The target is a probable 2-phosphosulfolactate phosphatase from Bacilli.

Target sequence: MTKIHLLMKKEEMNQQKLSGNKTVVVFDILLATSTITATLEFGAKEVIPVLNGKEAVEISEGIKNNEAILIGEYNGATLDGFHSPNPLALRSVVNKKTIILSTTNGTIALKNAQAAKKVYAASILNSKSVVNHIRQTYDDETIILVCAGSFGHFNIEDFYGAGYFIDCLLSESIQLEMTDSSLAALHFYRSFKEKEIEILAESRVGKMMVNYGFEAELHFVSQKSIFNVVPMMENGKRIVDVKLSEKTAF

Starting nanobody, numbered sequentially along the chain: QVKLEESGGGSVQAGGSLRLSCAASGHISRFPTFGWFRQVPGKEREGVARILAIVDLGWYADSVRDRFTISQDNAKNTVYLQMNSLKLEDTAIYYCTLIQYYFTRRVRRETVWGQGTQVTVSS

Predicted structure:
């Protein structure tokens, strides 16, 4: 039986309890982990999650100008001099680049999880691929699903994405010992299995995206498991597609 | 009222190729997703390939990856499924689908299915 826990928001994370045999999977569906997934699919070399725009600029100073891209927002507003974390607009500019990513909630959740043995970024776009990698590399770990949330508040879209992830785990015949929050997420997903865009668009963040004309992004990030990339944190600092990195190492 | 007209089905020997076509008529929104599903009698429909038309991005089921290619012709509102290296297990009824969304006061979803076209692969 694989123990699975779900945290409703990143502020529930106890960083001291992450040491040991823990696998963390972070969800920020609108939009941090969806952007990480898409940029790696579109050919980005790696993604460096940072806490804020100042840290992003500092890290970029150690990288050649044409090899890095600064991507970031704070509370929905693109940081001055940064690319917007719009996965569709980023398609043409991220190939072979180091992405330095600063977001309000998702990059913080990823940084706070770095004490864990394994840290994945997951989204609706890639959940089957991440689940398959976890199954192939399973070593009796506890799985902790982390919904990033927003400024200490629950986000329905992250919960929906985590529910889909649990459904993917069960589809791989993984026997789960679920907490009540994990079970609730699974039931929520299954009750709305064919309504992913509707759920995302009805969320607080999704409503804001529609109001600002980002319907195409909602449509895109709601596509279930169309990408095979597996974003995993390496050395606590950078996220790489671990399937591509493993191929290169051999 | 969008209509889907499928063509290109038929019988072929294993290892052969077929090309399915699906022409859409009527009002197509800014955010269409075209897809191909297949159904073996007595089993549930399964997704085969999908294309996000606005970004021309294709997705494939693992069972058909590298053998099937989905493409589109925006001028004709037509999507294609090129099926190569066909196997006995590819025998099914193939359905073209269109899913589109309208972002009004509430999100509205329109799902349209074609009538299906039979693909039969023989040894």
């Amino acid at each position: 039986m694989t123990k699975i826990h779900l945290l409703m928001k990143k502020e529930e994370m106890n960083q001291q309890k992450l040491s040991g045999n823990k696998t963390v999977v972070v969800f920020d569906i609108l939009l941090a982990t969806s952007t990480i997934t898409a940029t790696l699919e579109f050919g980005a070399k790696e993604v460096i999650p940072v806490l804020n725009g100042k840290e992003a600029v500092e890290i970029s100073e150690g990288i050649k100008n044409n090899e890095a891209i600064l991507i970031g927002e704070y509370n929905g507003a693109t940081l001055d001099g940064f690319h917007s974390p719009n996965p569709l607009a980023l398609r043409s500019v991220v190939n072979k680049k180091t992405i330095i990513l600063s977001t309000t909630n998702g990059t913080i959740a990823l940084k706070n999880a770095q004490a864990a043995k394994k840290v994945y970024a997951a989204s609706i776009l890639n959940s089957k691929s991440v689940v398959n990698h976890i199954r192939q590399t399973y070593d009796d770990e506890t799985i902790i699903l982390v919904c990033a949330g927003s400024f200490g508040h629950f986000n329905i879209e992250d919960f929906y994405g985590a529910g889909y992830f649990i459904d993917c785990l069960l589809s791989e015949s993984i026997q789960l010992e679920m907490t009540d929050s994990s079970l609730a997420a699974l039931h929520f997903y299954r009750s709305f299995k064919e309504k992913e865009i509707e759920i995302l668009a009805e969320s607080r963040v999704g409503k804001m995206m529609v109001n600002y004309g980002f319907e195409a992004e909602l449509h895109f990030v709601s596509q279930k498991s169309i990408f095979n990339v597996v974003p995993m944190m390496e050395n606590g600092k950078r996220i790489v597609d671990v399937k591509l990195s493993e191929k290169t190492a051999f | 009222q969008v209509k889907l007209e499928e063509s290109g089905g038929g019988s072929v020997q294993a290892g052969g190729s077929l090309r399915l076509s699906c022409a859409a008529s009527g009002h197509i929104s800014r955010f269409p997703t075209f897809g191909w599903f297949r159904q073996v009698p007595g089993k549930e429909r399964e997704g085969v390939a999908r294309i996000l038309a606005i970004v021309d991005l294709g997705w494939y089921a693992d069972s058909v990856r590298d053998r099937f290619t989905i493409s589109q012709d925006n001028a004709k509102n037509t999507v294609y499924l090129q099926m190569n290296s066909l196997k006995l297990e590819d025998t099914a009824i193939y359905y073209c689908t269109l899913i589109q969304y309208y972002f009004t006061r509430r999100v509205r979803r329109e799902t349209v299915w074609g009538q299906g076209t039979q693909v039969t692969v023989s040894s």

All structures and binding effects described here are computed predictions rather than experimental measurements.

## Trial 1

The starting nanobody, the first template, has no reliable modelled placement, so the residues replaced in L57→K/Y101→K have no assignable contacts. With these substitutions, the predicted complex seems more loosely bound. Placement remains uncertain, leaving the effect of the added positive charges unexplained.

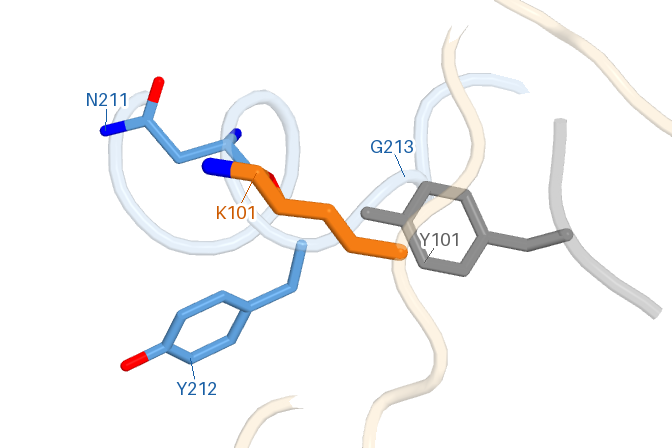
Y101→K near target N211, Y212 and G213, with the old binder superposed on the new pose (old side chain gray, new orange, target blue). Each close-up shows one of several predicted models, with close polar atoms joined by dashes; the description keeps to bonds found in a majority of the models.

## Trial 2

L52→F/Y101→F enlarges a CDR2 side chain and removes a CDR3 hydroxyl, again without established contacts. For this variant, the interface is predicted to bind about as well as before. No dependable pose emerges, and the template stays.

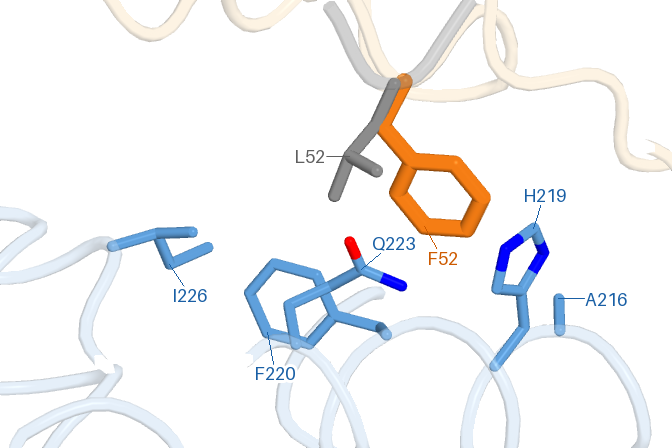
L52→F beside target A216, H219, F220, Q223 and I226.

## Trial 3

P32→G/L57→I alters CDR1 and CDR2 of the still unplaced binder. Once these substitutions are introduced, the predicted interaction strengthens greatly, and the variant becomes the template. A credible pose appears, with binder I57 against target F42, R91 and F227, and binder G32 grazing target H219. Glycine may free the loop while isoleucine fits a largely nonpolar patch, but their contributions cannot be separated.

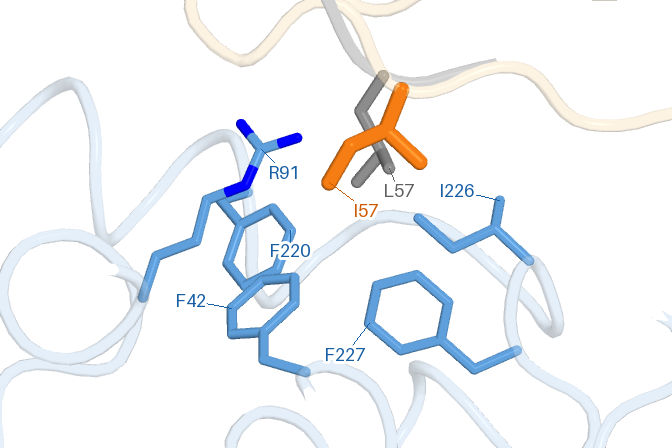
L57→I among target F42, R91, F220, I226 and F227.

## Trial 4

T33→V/Y101→V replaces a threonine that brushes target H219 and Q223 and a tyrosine that rests on target I197 and H219. This binder is predicted to stick less well than the template. Yet V33 packs against target H219, V101 keeps the tyrosine's partners, the F31 backbone gains a hydrogen bond to target H219, and binder R109 forms a salt bridge with target E196. These contacts do not explain the decline.

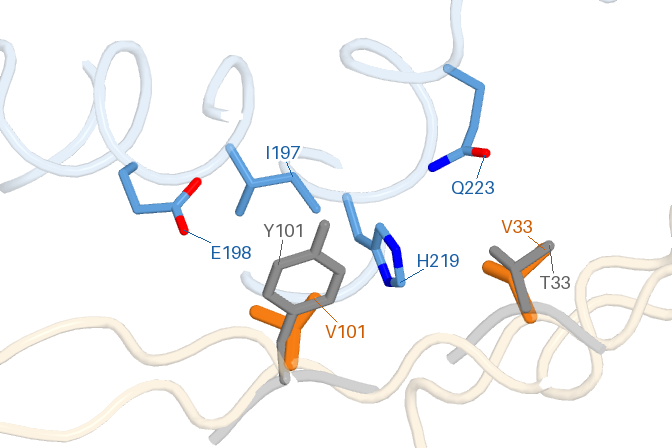
Y101→V and T33→V with target I197, E198, H219 and Q223.

## Trial 5

F31→D/F103→Y changes two phenylalanines, the first lying on target E215 and A216, the second on target I197, V210 and E215. The variant is predicted to bind far less strongly. Its pose becomes unreliable. Aspartate may be repelled by target E215, and the tyrosine hydroxyl may be poorly accommodated in a mostly nonpolar site.

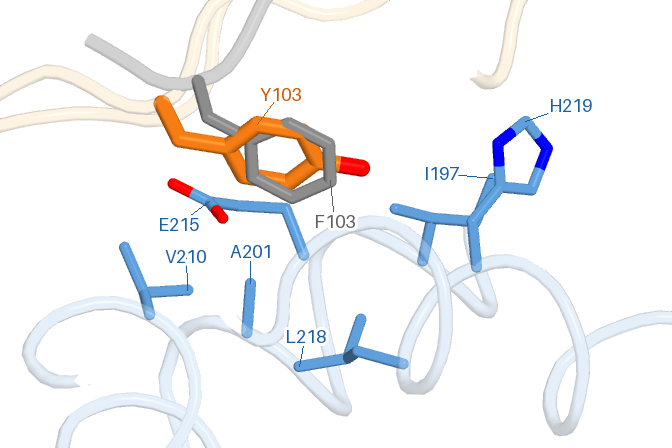
F103→Y amid target I197, A201, V210, E215, L218 and H219.

## Trial 6

In G32→K/A53→S, the original glycine lightly touches target H219, while the alanine has no consistent partner. With the pair introduced, predicted affinity falls sharply. No trustworthy placement remains. A long, charged side chain at position 32 may crowd the interface or disturb CDR1, although the serine could contribute.

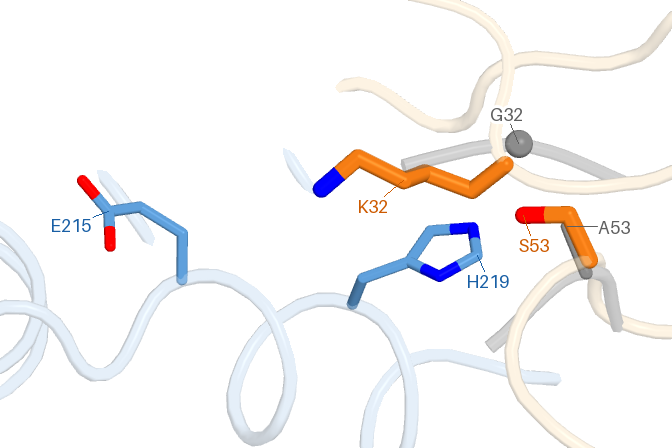
G32→K and A53→S near target E215 and H219, with the variant superposed on the earlier pose.

## Trial 7

G32→P/D56→N restores the starting proline and neutralizes an aspartate; the outgoing residues only skim target H219 and R91, respectively. With these changes, the modelled complex seems more loosely bound. N56 still grazes target R91, but P32 has no stable contact, and binder W59 loses its hydrogen bond to the target S225 backbone. Loop stiffening or lost attraction to the arginine could be responsible.

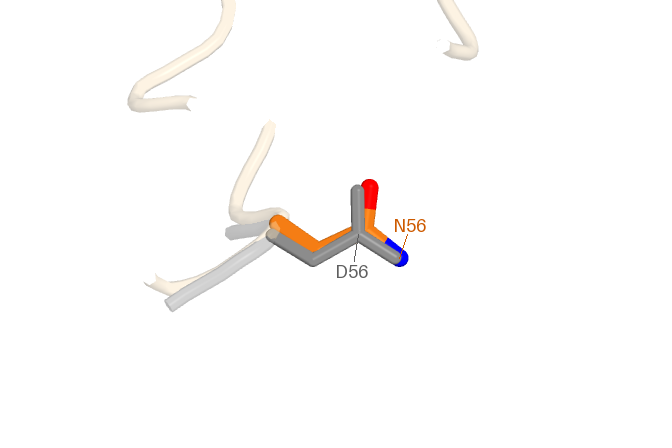
D56→N, with no target residue close enough to be drawn.

## Trial 8

G32→K/I54→L replaces the glycine beside target H219 and an isoleucine that sits against target A216. For this variant, the interface is predicted to bind far worse. The pose is again uncertain. Lysine at position 32 is shared with trial 6, making it the likelier cause, though it is never tested alone.

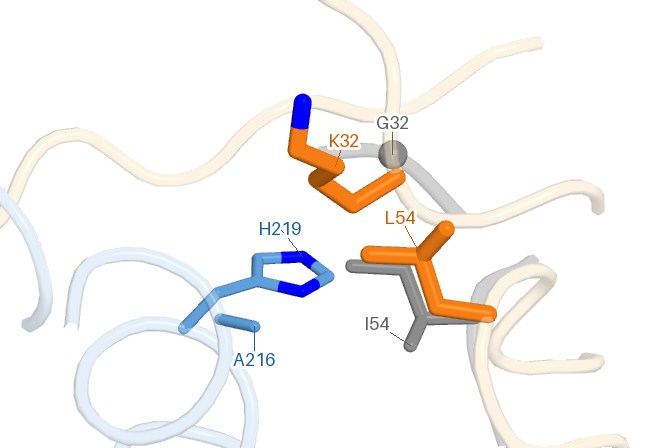
G32→K and I54→L near target A216 and H219, with the variant superposed on the earlier pose.

## Trial 9

F31→M/R109→M removes the ring lying on target E215 and A216 and an arginine hydrogen-bonded to the target E194 backbone. Once both methionines are introduced, the predicted interaction weakens greatly. The binder has no secure placement. Methionine offers neither a flat aromatic face nor arginine's hydrogen-bond donors and charge, and either loss may matter.

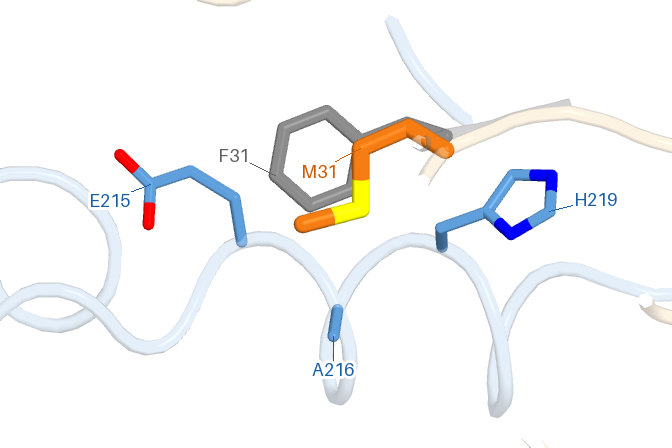
F31→M beside target E215, A216 and H219.

## Trial 10

L52→N/F103→L alters a leucine packed against target F220 and Q223 and the phenylalanine covering target I197, V210 and E215. The binder bearing them is predicted to stick far less well than the template. Its position cannot be assigned reliably. Asparagine probably suits the aromatic neighbour poorly, while leucine may underfill the site at position 103.

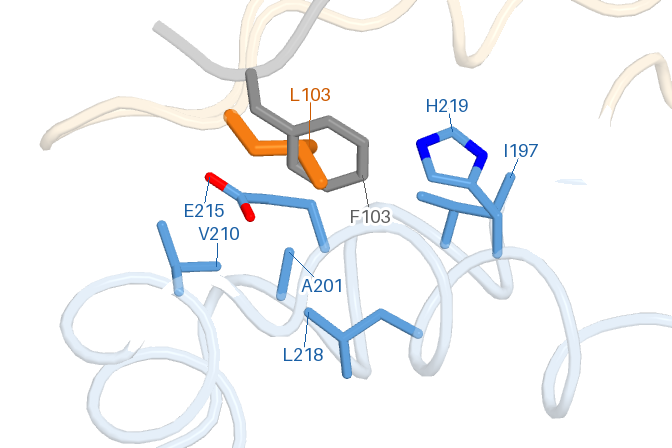
F103→L amid target I197, A201, V210, E215, L218 and H219.

## Trial 11

F31→Y/R50→H adds a hydroxyl to the ring on target E215 and A216 and shortens an arginine that brushes target Q223, K224 and I226. The variant is expected to bind less strongly. Y31 retains both partners, but H50 no longer reaches target K224, and the hydrogen bond from binder W59 to target S225 disappears. This suggests a looser hold by CDR2, without excluding a cost from the hydroxyl.

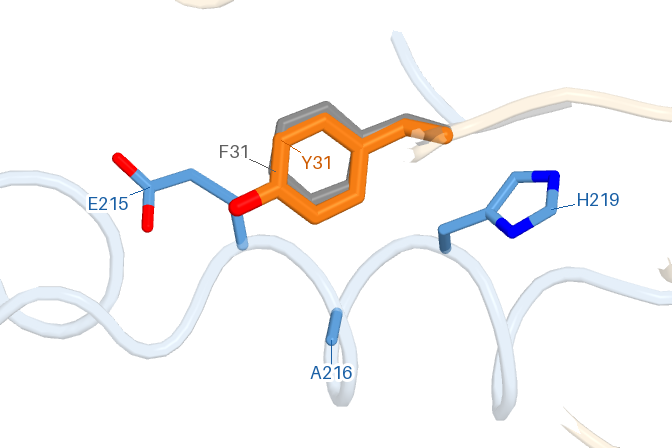
F31→Y beside target E215, A216 and H219.

## Trial 12

I54→L/Y101→V replaces the isoleucine on target A216 and the tyrosine on target I197 and H219. With these substitutions, predicted affinity rises greatly, and the variant becomes the template. L54 touches target A216 only lightly, and V101 keeps both partners. Elsewhere, binder F31 now packs against target H219, and binder V107 against target I197. The smaller valine may let neighbouring residues settle closer, but it also appears in the decline of trial 4, so any benefit seems to depend on context.

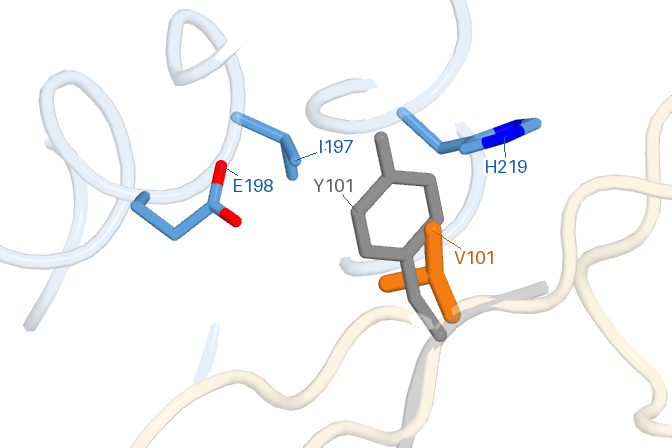
Y101→V with target I197, E198 and H219.

## Trial 13

L54→R/V101→Q puts polar side chains in place of the leucine grazing target A216 and the valine against target I197 and H219. With this pair, the modelled complex seems much more loosely bound, and the template is retained. R54 finds no lasting partner, while Q101 keeps target I197 and hydrogen-bonds to target H219. The backbone hydrogen bond to target R91 shifts from binder V55 to D56, binder F103 gains target L218, and binder V107 leaves target I197. The new contacts apparently fail to repay the cost of bringing polar groups into these sites.

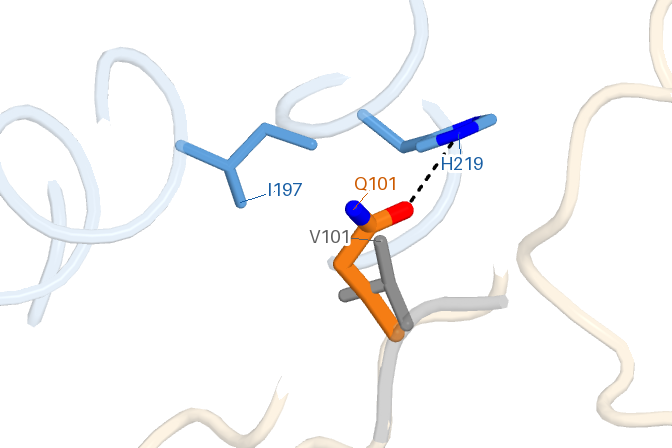
V101→Q beside target I197 and H219.

## Trial 14

T33→V/L52→I changes the threonine skimming target H219 and Q223 and the leucine against target F220 and Q223. For this variant, the interface is predicted to bind better, and it becomes the template. Both new residues keep the same partners, so the contacts offer no clear explanation. Subtler packing or loop shape may be involved, and trial 4 shows that V33 does not help in every combination.

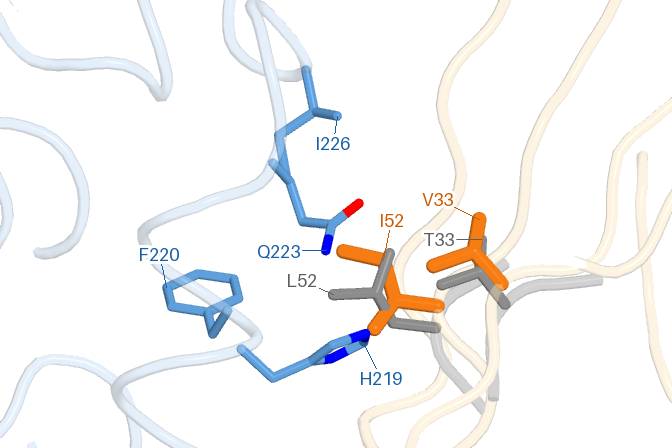
L52→I and T33→V with target H219, F220, Q223 and I226.

## Trial 15

G32→P/I57→L reverses trial 3, removing the glycine near target H219 and the isoleucine contacting target F42, R91, F220 and F227. Once the starting residues return, the predicted interaction weakens greatly. L57 holds only target F220 and F227, and P32 has no consistent contact, although the binder F31 backbone gains a hydrogen bond to target H219. Isoleucine's branching probably fits this patch better, while proline may again constrain CDR1.

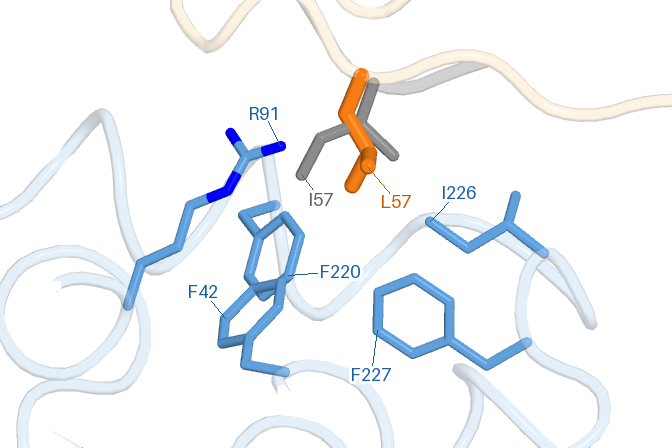
I57→L among target F42, R91, F220, I226 and F227.

## Trial 16

R50→H/F103→A replaces an arginine now hydrogen-bonded to the target K224 backbone and the ring on target I197, V210 and E215. This binder is predicted to stick far less well than the template. No reliable pose survives. Histidine may be too short for the hydrogen bond, and alanine probably leaves a nonpolar gap.

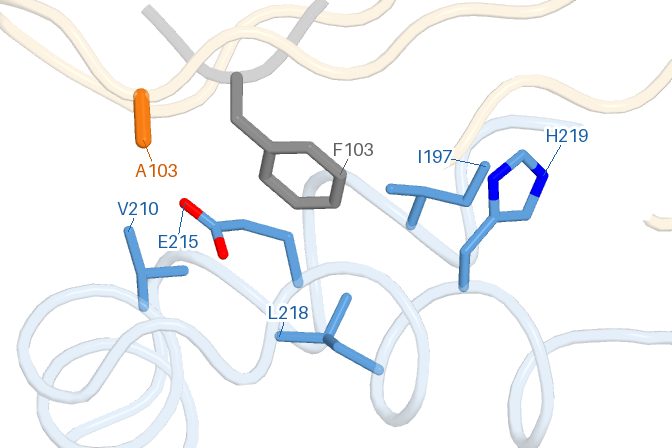
F103→A amid target I197, V210, E215, L218 and H219.

## The final design

The best design, from trial 14, carries P32→G/T33→V/L52→I/I54→L/L57→I/Y101→V. It has a confidently modelled interface and is predicted to bind far better than the starting nanobody.

Final sequence: QVKLEESGGGSVQAGGSLRLSCAASGHISRFGVFGWFRQVPGKEREGVARIIALVDIGWYADSVRDRFTISQDNAKNTVYLQMNSLKLEDTAIYYCTLIQVYFTRRVRRETVWGQGTQVTVSS

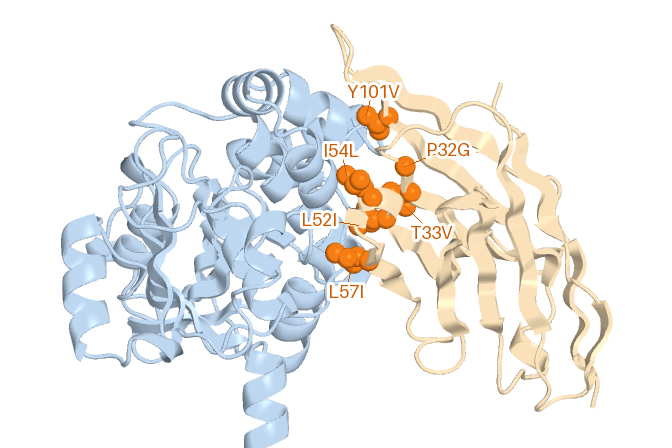
The final complex, with the target pale blue, the binder pale orange and side chains differing from the start as orange spheres.

## What the target asks of a binder

The predictions favor nonpolar packing against the target's helices, though paired substitutions leave individual preferences tentative. Phenylalanines at binder positions 31 and 103 cover target E215, A216 and H219, and target I197, V210 and E215, respectively. Compact valines at 101 and 107 share target I197. In CDR2, aliphatic side chains are preferred: I52 on target F220 and Q223, L54 on target A216, V55 on target L88, and I57 on target F42, R91, F220 and F227. Glycine is favored at binder position 32.

Polar contacts complete the modelled interface. Binder R50 and W59 hydrogen-bond to the backbone of target K224 and S225, respectively, and the binder V55 backbone to target R91. Binder R109 reaches the target E194 backbone and forms salt bridges with target E196 and E198.

The predictions argue against proline or lysine at binder position 32, replacing either phenylalanine, shortening either arginine, and placing polar or charged side chains at 52, 54 or 101, even when a new hydrogen bond results.